A phenylalanine sits on one helix of the target, a bacterial hemerythrin family protein, amid aliphatic side chains that form a nonpolar strip with acidic residues alongside. A minibinder of 69 residues is modelled against this surface. All structures and outcomes here are computed, not measured: each change in binding reflects how a structure prediction model rates that variant's interface.

Target sequence: MSDIFKWNDEYLIGIDEIDEQHKRLFSIAATFEQAKTDSQSIKALMEVFRYTREHFTLEEEFMKKVNYPGYYEHEQEHETFIDELNDLVADFDNSLEERDKLIALLAHWVVDHICNSDHLISSFVDTKT

Starting binder: QRRKRRLQAILDVVRKARSELKRRLRNFKGARRYDPDHETVRRVRRRLLFTNLRINLELIYIRIELEDQ

This is the structural model for those sequences.
């Protein structure tokens, strides 16, 4: 069992609704990593789709609300993730190789994006006050 | 059986829809007269990408259901 999708409070950015969705994304990614059957894998990927759409909507509306100057670059990171996810699921066969690629994509998106990109939003909000 | 025939028919329809969506995405990316940074262009692209993702996931689900028959 991997620790890659274990939630850590250092990932909190301080925006309650966004932090709640981040915790859900970690949980869903962990579910995909731990899936033992094809059915479990596709169900987890369906949850990734649904929550990613909801999360990007909430986060992007928040960035507009606070006039975050990095909005365009951050939106482009979301677009890149959707593009890469589309490429990996197009002919996904649940093999170990294809699973490893998806796990790596989810780790980058869920962990690295939160740690590097989402913190910039909260830092901007903090400097306005 | 009857369920398997229904699933195969749905698979054929979804595959056709995916092919058409892929064609639209290629044409949209290749249209240099549109500003890719324009908000309307980005919004349309986002919608097409999520639709394509949903279709890809549906194709996987249907394939799994057919293999379990």
């Amino acid at each position: 069992m991997s620790d890659i999708f274990k939630w850590n409070d250092e990932y909190l950015i301080g925006i309650d609704e966004i932090d709640e969705q981040h915790k859900r994304l970690f949980s869903i990614a962990a579910t995909f990593e731990q899936a033992k059957t094809d059915s479990q894998s596709i169900k987890a990927l369906m949850e990734v789709f649904r929550y990613t759409r909801e999360h990007f909507t909430l986060e992007e509306e928040f960035m507009k609300k606070v006039n975050y100057p990095g909005y365009y670059e951050h939106e482009q990171e979301h677009e890149t993730f959707i593009d890469e996810l589309n490429d990996l699921v197009a002919d996904f066969d649940n093999s170990l190789e294809e699973r490893d690629k998806l796990i790596a994509l989810l780790a980058h998106w869920v962990v690295d994006h939160i740690c590097n990109s989402d913190h910039l939003i909260s830092s901007f909000v903090d400097t306005k006050t | 059986q009857r369920r398997k025939r229904r699933l195969q028919a749905i698979l054929d329809v979804v595959r056709k829809a995916r092919s058409e969506l892929k064609r639209r995405l290629r044409n949209f990316k290749g249209a240099r007269r549109y500003d890719p940074d324009h908000e309307t262009v980005r919004r349309v692209r986002r919608r097409l990408l999520f639709t394509n993702l949903r279709i890809n996931l549906e194709l996987i689900y249907i394939r799994i259901e057919l293999e379990d028959q």

The binder's second helix lies along the strip, with Phe50, Leu53 and Leu57 gathered around target Phe49, while Arg42, Arg45 and Arg46 pair with target acids. Each design is compared with the parent sequence, the best one so far, and all mutations are in the binder.

## Design 1: I64L

For I64L, predicted binding to the target is steady. Near the end of the second helix, Ile64 rests on target Asp38 and Ile42, whereas leucine reaches only Asp38. The lost nonpolar contact seems to matter little, and the parent sequence stays.

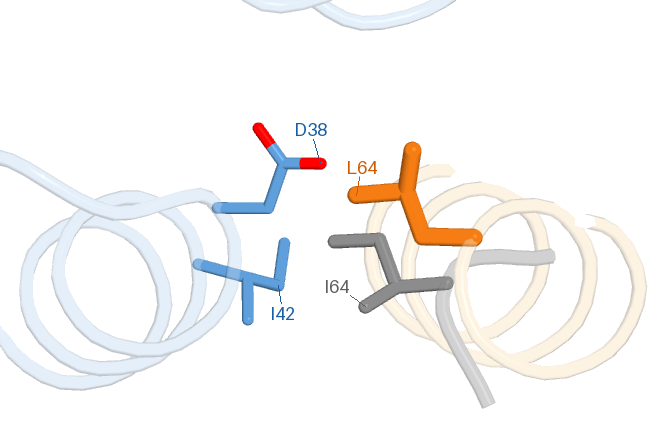
I64L beside target Asp38 and Ile42, with the old side chain gray, the new one orange and target residues blue. Dashes in these pictures mark polar contacts in a single prediction; the discussion ignores those that don't recur across predictions.

## Design 2: R18P

Once R18P is introduced, the modelled interaction persists essentially unaltered. Arg18, in the first helix, hydrogen-bonds to the backbone of target Ala90; proline cannot, and makes no lasting contact. A new salt bridge between binder Lys22 and target Asp87 may compensate. The mutation is not kept.

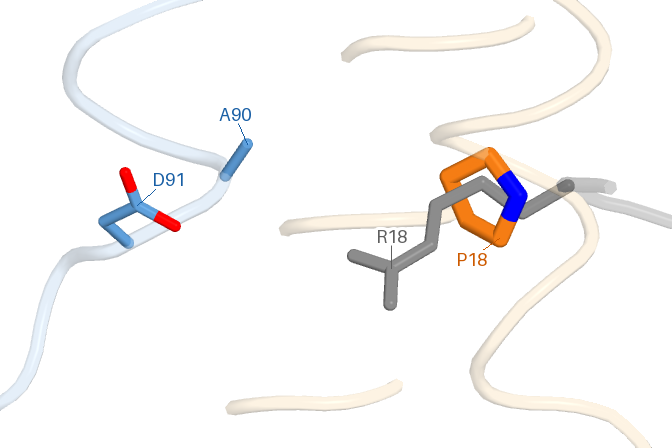
R18P with target Ala90 and Asp91.

## Design 3: L49W, L53K, L57F and Y61F

L49W, L53K, L57F and Y61F together produce far looser predicted binding, and the model cannot place the binder with confidence. In the parent sequence, Leu49 lies on target Ile82 and Asp83, Leu53 and Leu57 meet target Phe49, and Tyr61 only grazes the target. Added bulk and a charge on the nonpolar strip are plausible causes, but cannot be separated. The set is discarded.

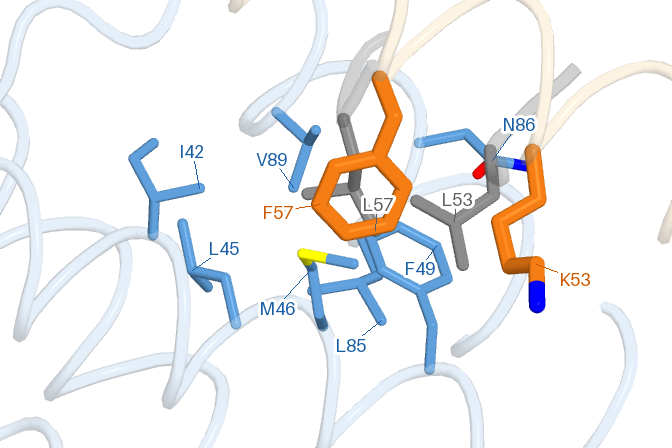
L57F and L53K among target Ile42, Leu45, Met46, Phe49, Leu85, Asn86 and Val89.

## Design 4: N52L

With N52L, the predicted verdict is a large improvement. Binder Asn52 both touches and hydrogen-bonds to target Asn86; leucine keeps only the packing. Binder Arg46 also gains a hydrogen bond to the backbone of target Glu75. The contacts hardly explain so large a gain, though leucine favors a helix more than asparagine does and costs less to remove from water. This design becomes the parent sequence.

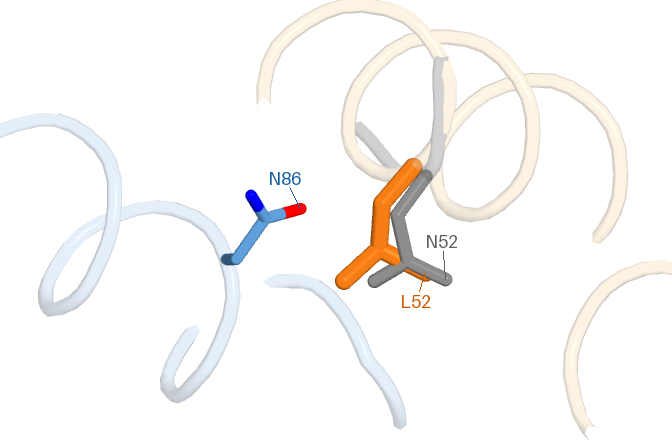
N52L next to target Asn86.

## Design 5: R32K and R42Q

The computed effect of R32K with R42Q is about nil. Position 32, in the first helix, goes from no stable contact to brushing target Tyr72. Gln42 replaces arginine's salt bridge to target Glu75 with hydrogen bonds to Glu60 and Glu75, suggesting that a neutral polar group can serve here. Neither mutation is retained.

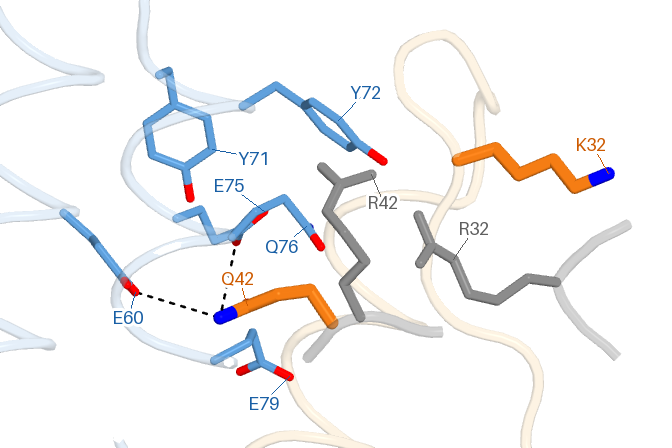
R42Q and R32K with target Glu60, Tyr72, Glu75 and Glu79.

## Design 6: L49A, I55T, L57I and I60V

For L49A, I55T, L57I and I60V together, predicted binding is higher. Ala49 gives up packing on target Asp83 but keeps the backbone hydrogen bond to Asn86, and position 55 stays clear of the target. Ile57 retains target Leu45 and Met46 while releasing Ile42, Phe49 and Val89; Val60 also releases Val89.

Binder Leu53 now reaches target Val89, and binder Tyr61 settles on target Ile42. Trimmer side chains may let the helix seat better, although no single mutation can be credited. All four pass into the parent sequence.

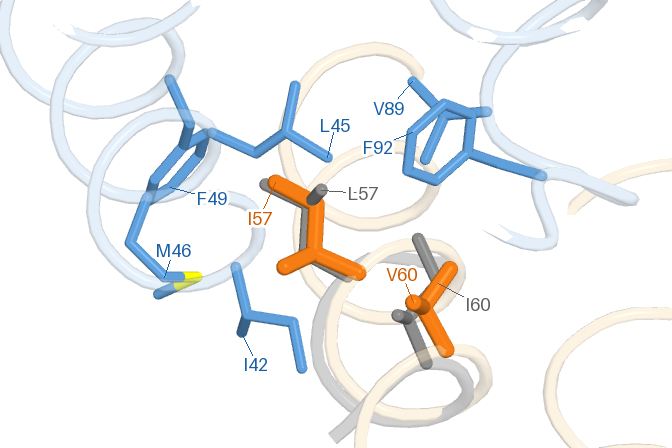
L57I and I60V against target Ile42, Leu45, Met46, Phe49, Val89 and Phe92.

## Design 7: V13A, D35Y, H38T and A49L

Once V13A, D35Y, H38T and A49L are introduced, the predicted interaction holds about level. Positions 13 and 35 make no persistent target contact before or after, and Thr38 loses the histidine's contact with target Tyr72. The restored Leu49 packs against target Glu79, while binder Arg46 loses its salt bridge to that residue. Gains and losses may cancel, and the parent sequence stands.

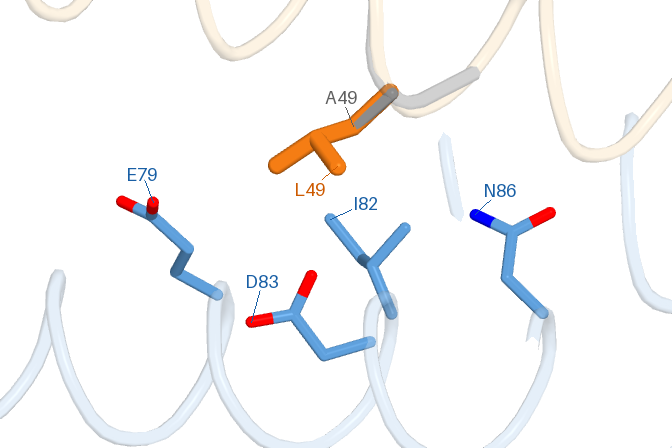
A49L near target Glu79, Ile82, Asp83 and Asn86.

## Design 8: L53R

L53R, compared with the parent sequence, produces far looser predicted binding, with no reliable placement of the binder. Leu53 occupies the middle of the interface, against target Phe49, Leu85, Asn86 and Val89. Arginine would bring a long, charged group into these mostly nonpolar surroundings, which probably cannot replace the water around it. Lysine may have met the same difficulty in design 3. Leucine stays.

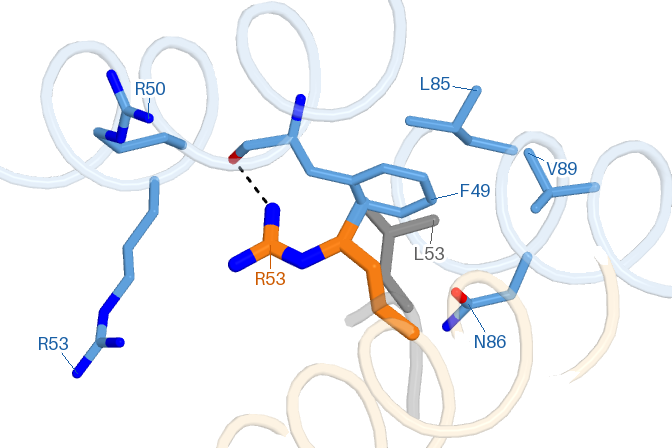
L53R with target Phe49, Arg50, Arg53, Leu85, Asn86 and Val89.

## Design 9: R18H, R32K, R46Q and F50H

If R18H, R32K, R46Q and F50H are introduced, the predicted verdict is severe impairment. His18 drops the hydrogen bond to target Ala90, and position 32 remains out of contact. Gln46 merely touches target Glu79, where arginine formed salt bridges with Glu60 and Glu79. The smaller, more polar His50 loses target Thr52 and Phe56. Since other designs tolerate changes at 18 and 32, suspicion falls on 46 and 50. None is kept.

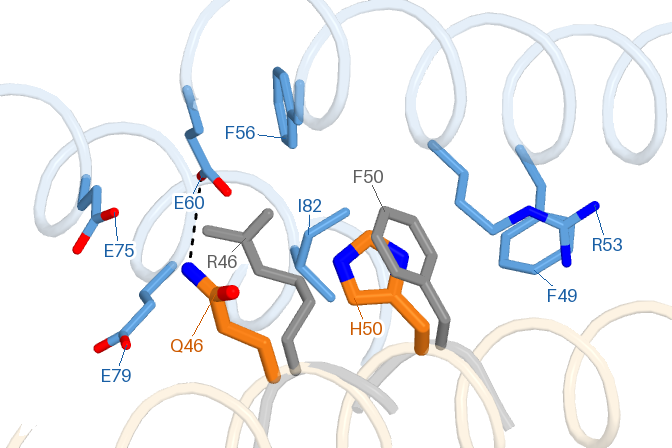
F50H and R46Q with target Phe49, Arg53, Phe56, Glu60, Glu79 and Ile82.

## Design 10: R46K, L53A, R54V and V60I

The predicted effect of R46K, L53A, R54V and V60I is unfavorable. Lys46 keeps the salt bridge to target Glu60 but loses Glu79 and Ile82. Ala53 still touches target Phe49 but no longer packs against Leu85, Asn86 or Val89. Val54 loses arginine's contact with target Phe49, and Ile60 has the same partners as valine. Thinner packing at the center is a likely, though unisolated, cause. The parent sequence remains.

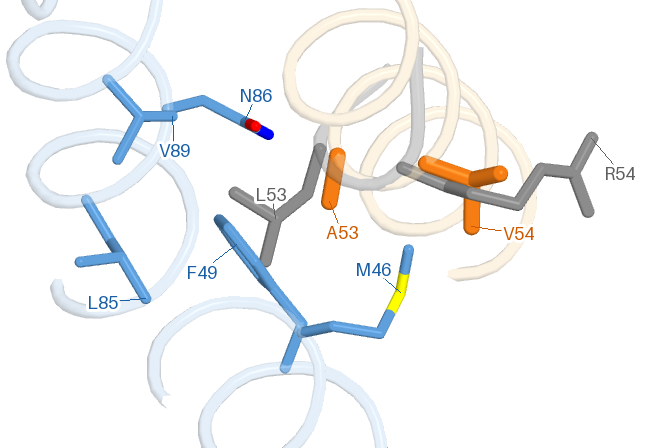
L53A and R54V with target Met46, Phe49, Leu85, Asn86 and Val89.

## Design 11: D12R

For D12R, computed binding is essentially steady. Neither side chain at this first-helix position engages the target, so the charge reversal probably lies too far from the acidic residues to count. It is not carried forward.

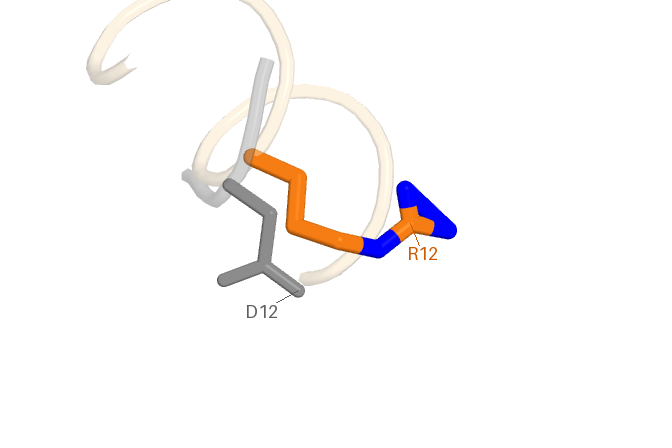
D12R, with no target residue near enough to draw.

## Design 12: R45V and I64A

Once R45V and I64A are introduced, the modelled interaction strengthens. Val45 surrenders arginine's salt bridges to target Glu79 and Asp83, and Ala64 keeps target Asp38 but leaves Ile42. The first helix takes over the acids: binder Lys29 pairs with both and Arg32 with Glu79, which Arg46 releases. Shortening residue 45 may make room for these partners, though neither mutation is tested alone. Both join the parent sequence.

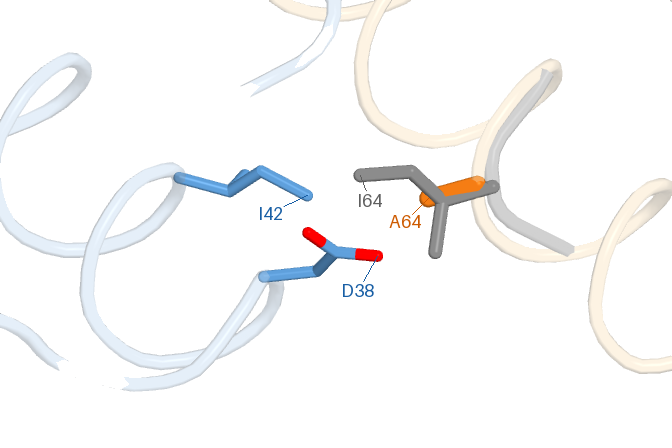
I64A beside target Asp38 and Ile42.

## Design 13: R54V

R54V alone produces roughly equivalent predicted binding. Arg54 leans on target Phe49, and valine here touches both Phe49 and Met46. The charge thus appears dispensable, which points to the other mutations as the source of the loss in design 10. The parent sequence keeps arginine.

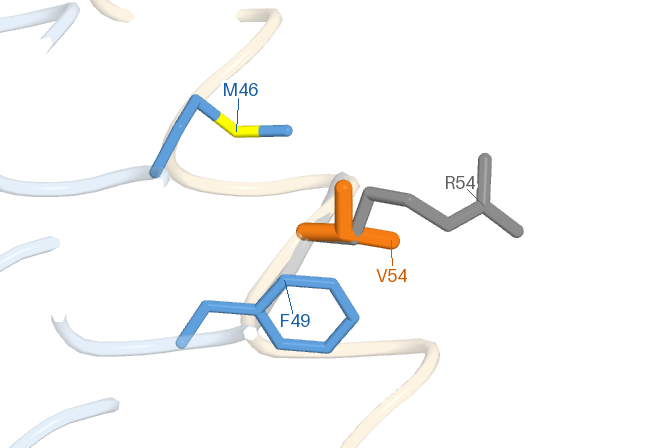
R54V with target Met46 and Phe49.

## Design 14: K29R and I57F

With K29R and I57F, the predicted verdict is a large impairment. Arg29 preserves the salt bridges to target Glu79 and Asp83, and Phe57 adds target Phe49 and Val89 to isoleucine's contacts. Yet binder Tyr61 leaves target Ile42, and binder Arg18 and Arg63 lose backbone hydrogen bonds to target Ala90 and Phe92, respectively. The ring may wedge this end of the interface apart, consistent with design 3, although it is never tried alone. Both mutations are dropped.

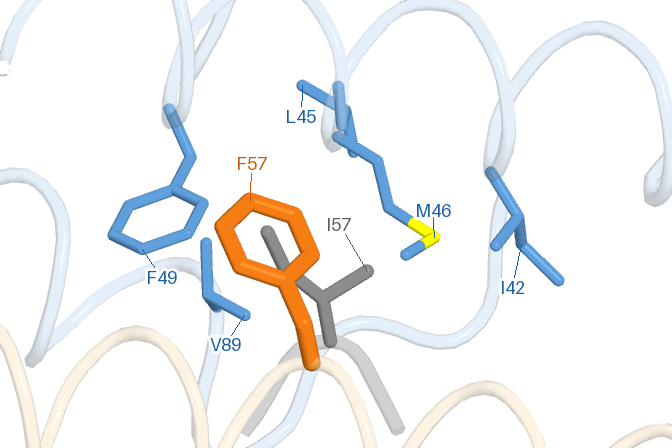
I57F among target Ile42, Leu45, Met46, Phe49 and Val89.

## Design 15: G30R

The computed effect of G30R on binding is negligible. Although it neighbors binder Lys29 in the first helix, position 30 finds no regular target partner as either glycine or arginine. The parent sequence is unchanged.

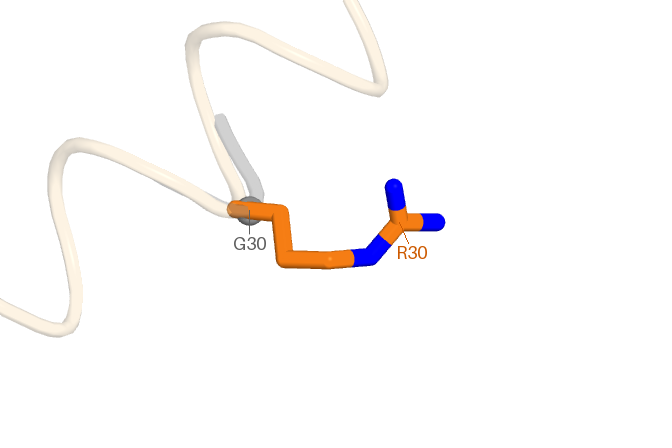
G30R, which has no target residue within drawing range.

## Design 16: R42K and N56E

For R42K with N56E, predicted binding is far lower, and the model finds no dependable arrangement of the complex. In the parent sequence, Arg42 contacts target Tyr72 and Glu75, while Asn56 hydrogen-bonds to target Asn86 and lies against Val89 and Ala90. Lysine conserves the charge at a position that tolerated glutamine, so the likelier cause is glutamate's negative charge against nonpolar residues on an already acidic helix. The pair is rejected.

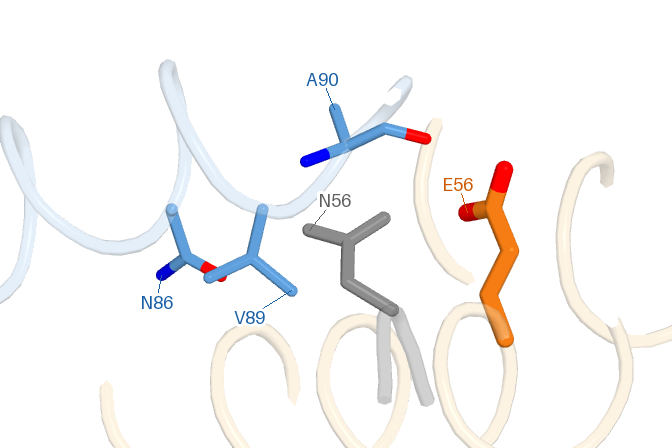
N56E, with the variant laid onto the earlier design's pose, beside target Asn86, Val89 and Ala90.

## Design 17: F50L and R63N

Once F50L and R63N are introduced, the predicted interaction weakens greatly. Leu50 keeps target Phe49 and Arg53 but loses Thr52, Phe56 and Ile82. Asn63 loses arginine's hydrogen bonds to the backbone of target Ala90 and Phe92, and binder Lys29 parts from its acidic partners. Either shortened side chain could be responsible, and neither is kept.

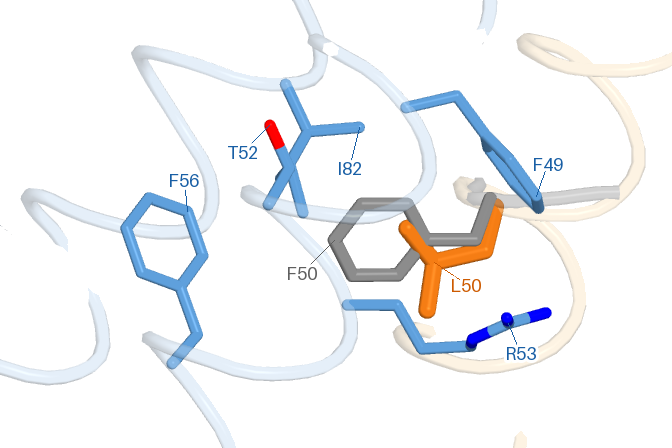
F50L with target Phe49, Thr52, Arg53, Phe56 and Ile82.

## The resulting binder

The best overall is design 12, which carries R45V, L49A, N52L, I55T, L57I, I60V and I64A. Its interface is modelled with confidence, and its predicted binding is far better than that of the starting binder.

Final binder: QRRKRRLQAILDVVRKARSELKRRLRNFKGARRYDPDHETVRRVVRRLAFTLLRTNIELVYIRAELEDQ

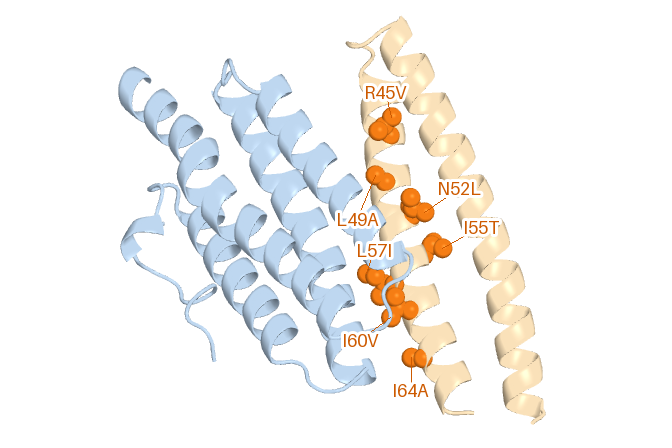
The whole final complex, with the target pale blue, the binder pale orange and side chains that differ from the start as orange spheres.

## What the target asks of a binder

The predictions favor a helix anchored around target Phe49 by binder Phe50 and Leu53, with leucine at 52 and asparagine at 56 flanking target Asn86. Further along the nonpolar strip, they favor modest aliphatic side chains, Ile57 and Val60, with alanine sufficient at 49 and 64. At the margins, the favored design sets Lys29, Arg32, Arg42 and Arg46 against the target's acids and Arg63 against its loop backbone, while valine suffices at 45. Positions 12, 18, 30 and 54 tolerate the substitutions tried.

The clearest thing to avoid is a positive charge at 53. On the less certain evidence of combined mutations, the predictions also disfavor alanine at 53, an aromatic ring at 57, an acid at 56, and shorter replacements for Arg46, Phe50 or Arg63. Throughout, how well a side chain fits appears to matter more than how many residues it touches.